# Mutating a nanobody against a Sphingopyxis adhesin E-like protein

A binder at this site had to cover aromatic and aliphatic side chains while accommodating the acidic and basic groups scattered among them. The target was the surface-adhesin protein E-like domain-containing protein of Sphingopyxis sp. YR583, and the site spanned several strands and their neighboring loops. All structures were predicted, and all effects were computed at the modelled interface rather than measured.

Target sequence: MKLMLLAAAAVALVPSAASAREWVVIGNDEHGWRWQMDRQADRLEGDHVYVWARSDLPPGATKVYSPSNWYFKIDCRHGTIRALRMIVYDKASGRQLEERSNPDDVGGADMAEPKSGSIHETIVGHRCYNPDF

Starting nanobody: QVQLVESGGGSVQAGGSLRLSCAASGVISNIFVMGWFRQAPGKQREFVAAILVRYGDEYYADSVKGRFTITRDNAKNTMYLQMDSLKPEDTAVYYCNALVLDSSLEFESYWGQGTQVTVSS

Backbone model:
């Protein structure tokens, strides 16, 4: 009488920790705000890539900082970008203070080339044209 | 479409005080940051102070901390720079600046004409 014991290799499903964003400093804008960009795209949809960035006040602010998170839609084929969301946080409490949003026009008619020298040009450059990013 | 008009510049001896004003007019509801920059002869324009209009956060260049104070009168849409303990190195043209967050969530920068501040020894 045979009894076959199949050794099932248990694939340990390691629970994914919610992915921590990998914030990479990408520069300062002309007003001294320090910018970071999430190395990971948030999502891909058709020709569009969606990314988070954030901006911080310059060093030496005398009150509670109000950092802002930005959600960008980028078309790497045309080198165009649009801001979809801006969210202001109270840095001390982490509470959301304000959100502003634009509709996402999936046809891409809302997209524009970034202004030369802008932080938006830097964001497009890193997302679309930097192979090490 | 924001117009900025500075006033309050002039000449003063070292250790003296001046107060600059910047009145904003036009489509001002989307002004996010107001600030002061200065440019001395032969130098690049440099940051002096700024205030986040809605949240009131203030920040200053290291060279002016403790001597300059930025404030804003929301009812008059006017920003002020109180400059105390003035030094000859504060001599410059002072420019008001406004950052407007437009409907596309992009910043546009507007500048005033500038006002001369001269500090003599």
């Amino acid at each position: 009488m045979k009894l076959m014991l199949l050794a099932a290799a248990a694939v340990a499903l390691v629970p994914s920790a919610a992915s921590a964003r990998e914030w990479v400093v990408i520069g300062n804008d002309e007003h001294g705000w320090r910018w970071q960009m999430d190395r990971q795209a948030d999502r891909l949809e058709g020709d569009h890539v969606y990314v988070w960035a954030r901006s911080d006040l310059p060093p030496g602010a005398t009150k509670v900082y109000s950092p802002s998170n930005w959600y960008f839609k980028i078309d790497c084929r045309h080198g165009t970008i649009r801001a979809l969301r801006m969210i202001v946080y109270d840095k001390a409490s982490g509470r959301q203070l304000e959100e502003r949003s634009n509709p996402d026009d999936v046809g891409g008619a809302d997209m524009a080339e970034p202004k030369s020298g802008s932080i938006h040009e830097t964001i497009v450059g890193h997302r679309c044209y930097n192979p090490d990013f | 479409q924001v117009q900025l008009v500075e006033s309050g510049g002039g000449s003063v001896q070292a250790g003296g005080s001046l107060r600059l004003s910047c009145a904003a007019s036009g489509v001002i509801s989307n002004i996010f940051v107001m600030g002061w920059f200065r440019q001395a002869p032969g130098k690049q324009r440099e940051f002096v102070a700024a205030i986040l209009v809605r949240y009131g956060d203030e920040y200053y260049a290291d060279s002016v901390k403790g001597r300059f104070t930025i404030t804003r009168d929301n009812a008059k849409n006017t920003m002020y720079l109180q400059m105390d303990s003035l030094k000859p190195e504060d001599t410059a043209v002072y420019y008001c600046n406004a950052l407007v967050l437009d409907s596309s969530l992009e910043f546009e920068s507007y500048w005033g004409q500038g006002t001369q501040v001269t500090v003599s020894s």

Mutated positions belong to the nanobody and are numbered sequentially, not by an antibody scheme.

## Design 1: L to E at position 99

In CDR3, L99 rested against target H31. With E in its place, predicted affinity fell below that of the starting design, and no reliable pose emerged. A carboxylate may have been a poor substitute for nonpolar contact, particularly near the acidic target E30.

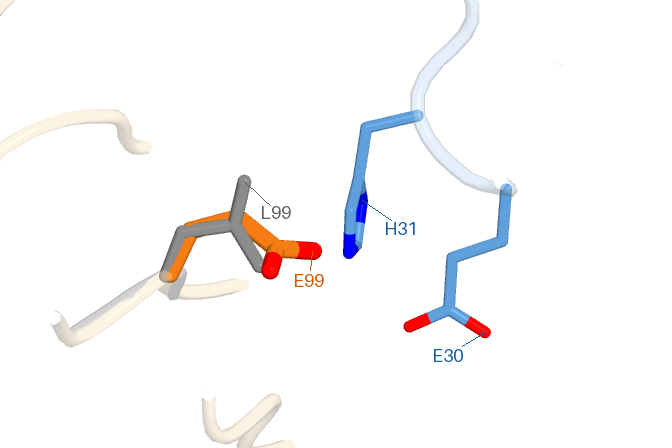
L to E at position 99, overlaid on the earlier pose near target E30 and H31, with the old side chain gray, the new one orange and target residues blue. Here and below, any dashes link polar atoms that lie close in one sampled model; the discussion ignores those that don't recur across predictions.

## Design 2: E to R at position 58

E58, in CDR2, only grazed target K63. Reversing its charge was predicted to diminish binding. The complex could not be modelled with confidence, but placing a positive charge near that lysine was a plausible cause.

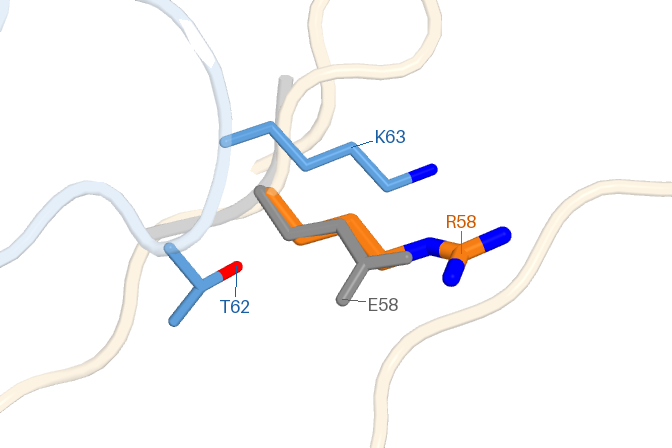
E to R at position 58, overlaid on the earlier pose near target T62 and K63.

## Design 3: Y to R at position 55 and L to Y at position 105

Y55 lay against target L97 and hydrogen-bonded to E98, while L105 nestled among target A83, R85, R100 and N102. Computed binding went down sharply, leaving no dependable pose. Both mutations altered established contacts, so the loss could not be assigned to either.

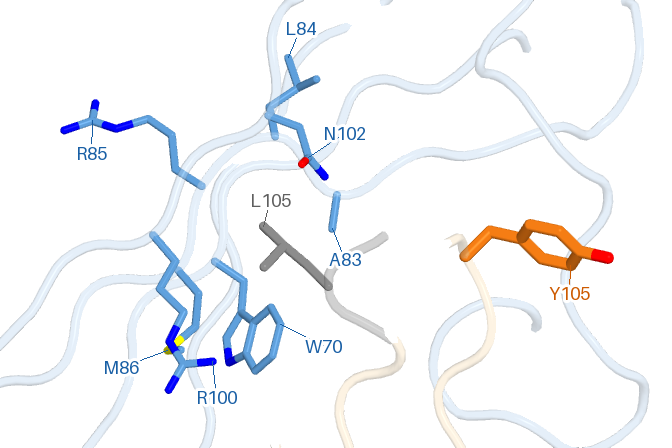
L to Y at position 105, overlaid on the earlier pose among target residues including A83, R85, R100 and N102.

## Design 4: D to G at position 57 and L to Y at position 105

The binder's D57 brushed target Y65, and L105 occupied its niche by target A83 and R100. This pair underperformed in silico, and its placement was uncertain. The recurrence of Y105 suggested that a bulky ring fitted poorly there, although glycine could also have loosened CDR2.

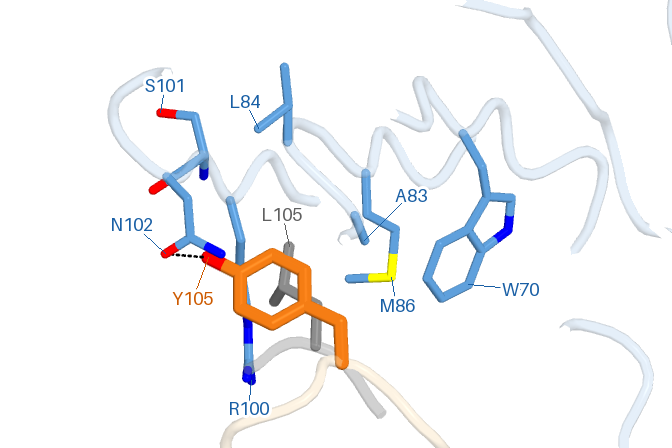
L to Y at position 105, with target residues including W70, A83, R100 and N102.

## Design 5: F to Y at position 32 and N to G at position 97

F32, in CDR1, touched target V88, whereas N97 had no lasting contact with the target. Predicted affinity was far lower, and the pose was unresolved. The effects of the added hydroxyl and the more flexible CDR3 base could not be separated. The starting design remained the best design so far.

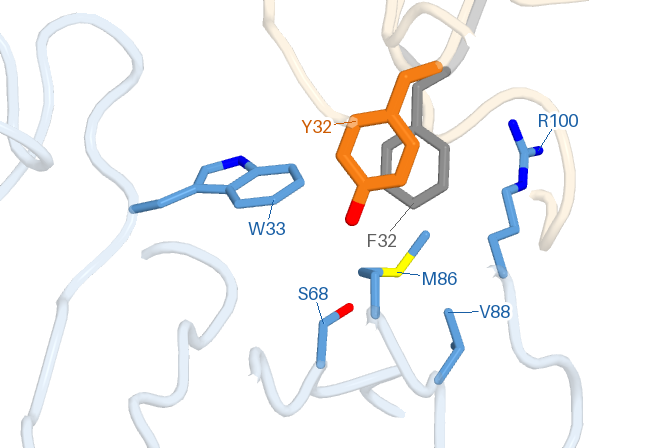
F to Y at position 32, overlaid on the earlier pose near target W33, M86 and V88.

## Design 6: S to R at position 104

S104 made only glancing contact with target A83 and N102. Arginine here was predicted to boost binding, and this became the best design so far. The backbone of R104 hydrogen-bonded to target N102, and the binder's Y55 and D57 gained contact with target Y65. Because the new bond used the main chain, the benefit may have come from better seating of the loops rather than from the charge.

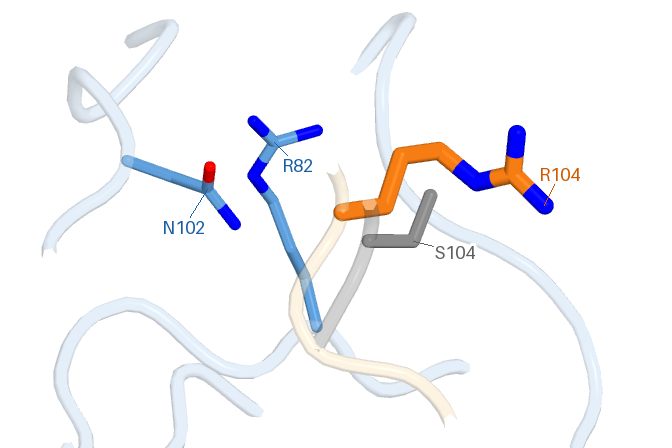
S to R at position 104, with target R82 and N102.

## Design 7: V to T at position 33

The binder's V33 sat against target W33. Predicted affinity fell relative to the best design so far. T33 held no stable contact, and as the pose moved, the binder's F32 left target W33 and L52 left target L57. Threonine resembles valine in shape, so a hydroxyl probably served the indole surface less well than a methyl group.

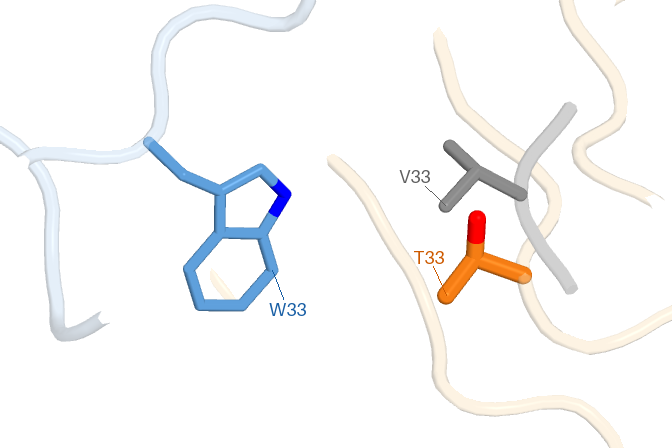
V to T at position 33, with target W33.

## Design 8: S to P at position 103

S103 lay at the fringe of the interface, just reaching target N102. The proline design underperformed in silico. Although P103 formed a main-chain hydrogen bond to that asparagine, the binder shifted, and both F32 and V33 lost target W33. Proline's restricted backbone may have reshaped CDR3 at the expense of packing elsewhere.

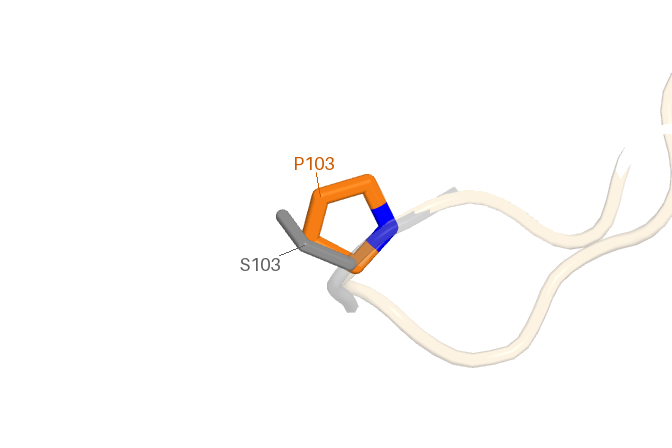
S to P at position 103, with no target residue near enough to be drawn.

## Design 9: L to V at position 101 and L to F at position 105

L101 contacted target W70 and R100, and L105 contacted target A83, R85 and the R100–N102 stretch. Predicted affinity fell steeply, with no trustworthy pose. A shorter side chain at 101 could have left a gap, and a ring at 105 could have crowded its niche, as suspected for tyrosine. Neither mutation was tested alone.

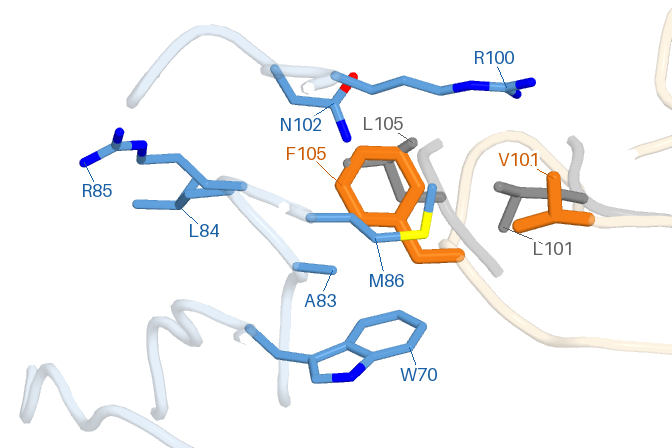
L to V at position 101 and L to F at position 105, with target residues including W70, A83, M86 and R100.

## Design 10: Y to R at position 55 and S to R at position 109

In the best design so far, Y55 covered target Y65, V88 and L97 and hydrogen-bonded to E98; S109 skimmed target E30. Computed binding went down. R55 still touched target L97 and bonded to its backbone, but lay close to the like-charged target R95, while R109 scarcely reached target H31. In the altered pose, CDR1 lost target W33. Lost aromatic packing and charge repulsion were both possible contributors.

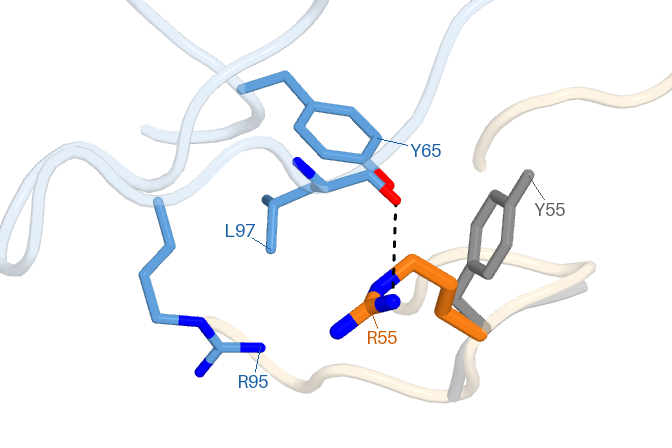
Y to R at position 55, with the old binder overlaid on the new pose near target Y65, R95 and L97.

## Design 11: F to I at position 32 and F to W at position 107

F32 now rested on target W33 and M86, and F107 on target W33 and W70. The double mutation was predicted to diminish binding greatly. W107 kept both tryptophan partners, but I32 met target E98 instead, and the displaced binder lost the contacts of V33 with target W33 and Y55 with target Y65 and V88. Either change in shape could have unseated the aromatic cluster.

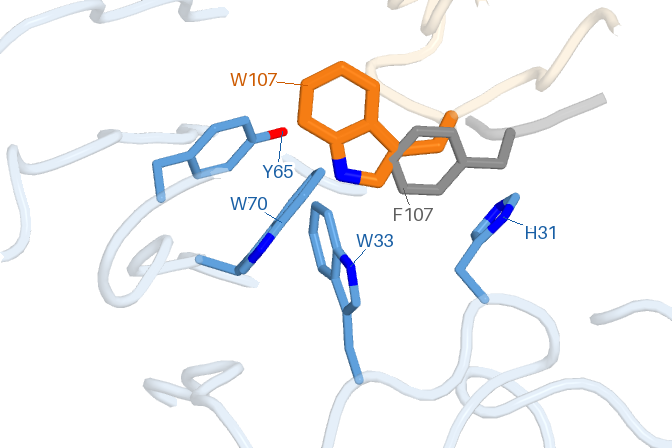
F to W at position 107, with target H31, W33, Y65 and W70.

## Design 12: G to Q at position 56 and Y to M at position 59

G56 was marginally in touch with target K63. Y59 hydrogen-bonded to target W33 and the H31 backbone, and lay against target W33, L57, P58 and A61. Predicted affinity was lower. Q56 added no firm contact, and M59 touched target L57, G60 and A61 without the hydrogen bonds. The binder's Y55 also lost target Y65. Removing the phenol offered a likely explanation, although replacing glycine may have strained the loop.

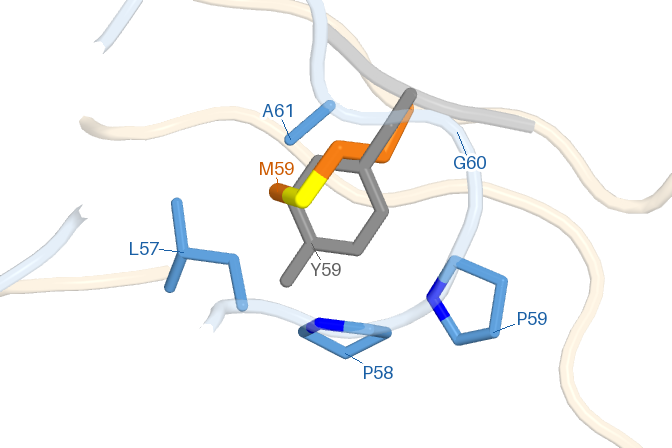
Y to M at position 59, with the old binder overlaid on the new pose near target L57, P58, G60 and A61.

## Design 13: F to L at position 107

F107 bridged target W33 and W70. With leucine, computed binding went down. L107 reached only W70, the pose drifted, and the binder's D57 lost its hydrogen bond to the target Y65 backbone. A new salt bridge between R104 and target D110 did not compensate. Leucine was probably too small to span both indoles.

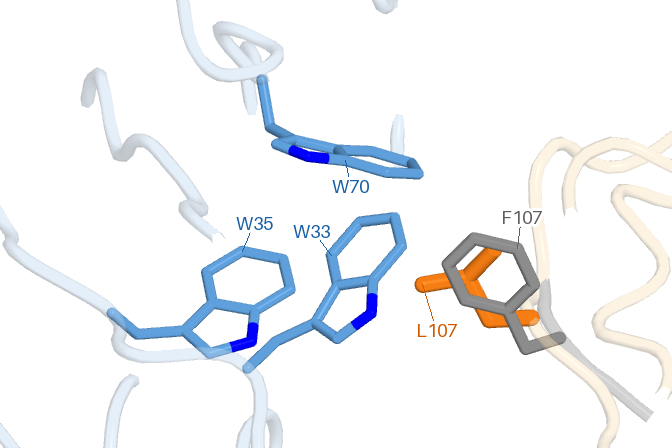
F to L at position 107, with target W33, W35 and W70.

## Design 14: Y to F at position 55 and E to L at position 108

Y55 combined ring packing with its hydrogen bond to target E98, while E108 barely reached target K115. This design underperformed in silico by a wide margin. F55 touched target L97 and E98 but could not form that bond, L108 found no steady partner, and the pose moved. The missing hydroxyl may have mattered, though the loss of an acid near the target lysine could also have contributed.

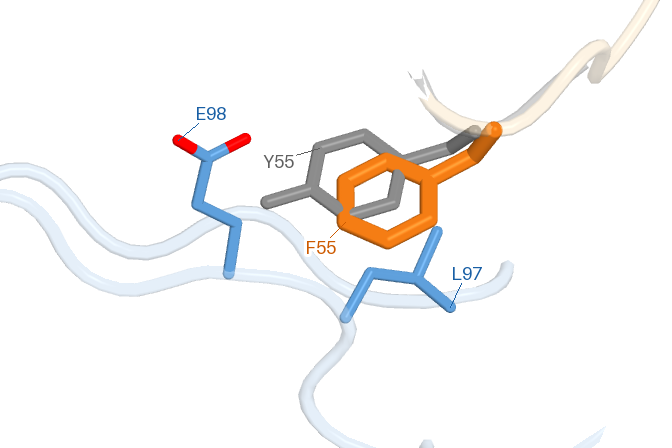
Y to F at position 55, with the old binder overlaid on the new pose near target L97 and E98.

## Design 15: R to K at position 54 and S to D at position 109

R54 formed a salt bridge with target E98, and S109 lightly touched target E30. Predicted affinity rose, and both mutations joined R104 in the best design so far. K54 preserved the salt bridge, and D109 hydrogen-bonded to target H31 despite lying near the like-charged E30. That bond may have outweighed the repulsion, but the lysine's share of the gain was unknown.

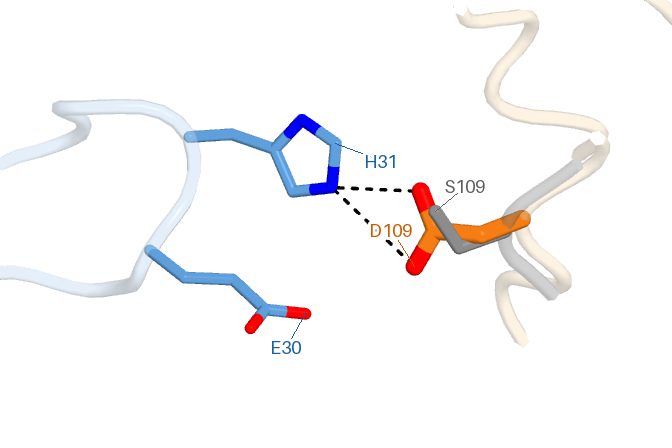
S to D at position 109, with target E30 and H31.

## Design 16: F to Y at position 32

F32 lay against target W33 and M86. Tyrosine outperformed it in silico and was retained. Y32 kept the same partners, so the contacts did not explain the gain. The result suggested that the loss in design 5 arose from N to G at position 97, or from the different sequence background.

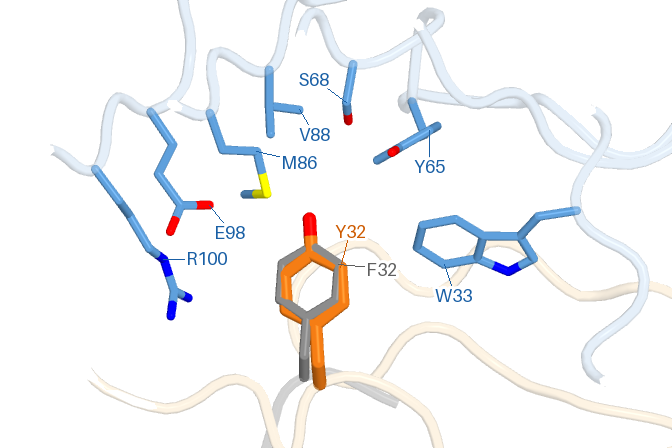
F to Y at position 32, with target residues including W33, S68, M86 and V88.

## The resulting nanobody

The best design overall carried Y32, K54, R104 and D109. Its predicted affinity was far higher than that of the starting design, and its interface was modelled with confidence.

Final nanobody: QVQLVESGGGSVQAGGSLRLSCAASGVISNIYVMGWFRQAPGKQREFVAAILVKYGDEYYADSVKGRFTITRDNAKNTMYLQMDSLKPEDTAVYYCNALVLDSRLEFEDYWGQGTQVTVSS

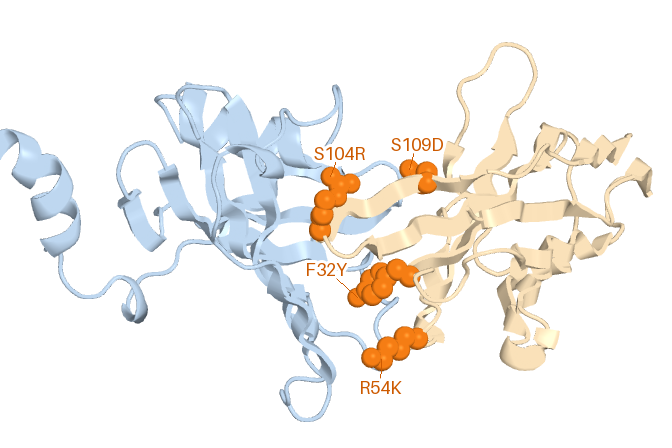
The final complex, with the target pale blue, the binder pale orange and side chains that differ from the start as orange spheres.

## What the predictions favored at this site

The predictions favored a largely nonpolar cover over target W33, formed by Y32, V33, L52, Y59 and F107 of the binder, with F107 also reaching target W70. Several designs with lower predicted affinity lost part of this cover. Leucines suited binder positions 99, 101 and 105, facing target H31, M86 and the A83/R100 niche, respectively.

Around that core, the models favored tyrosines at binder positions 55 and 59 for combined packing and hydrogen bonding, a basic residue at 54 opposite target E98, and D57 along the target K63–Y65 backbone. R104 beside target N102 and D109 beside target H31 completed the rim.

Single mutations argued against T at 33, R at 58, E at 99, P at 103 and L at 107. Aromatic rings at 105, replacements for Y55 or Y59, and G at 97 also accompanied lower predicted affinity, but only in paired mutations, so those warnings were less certain.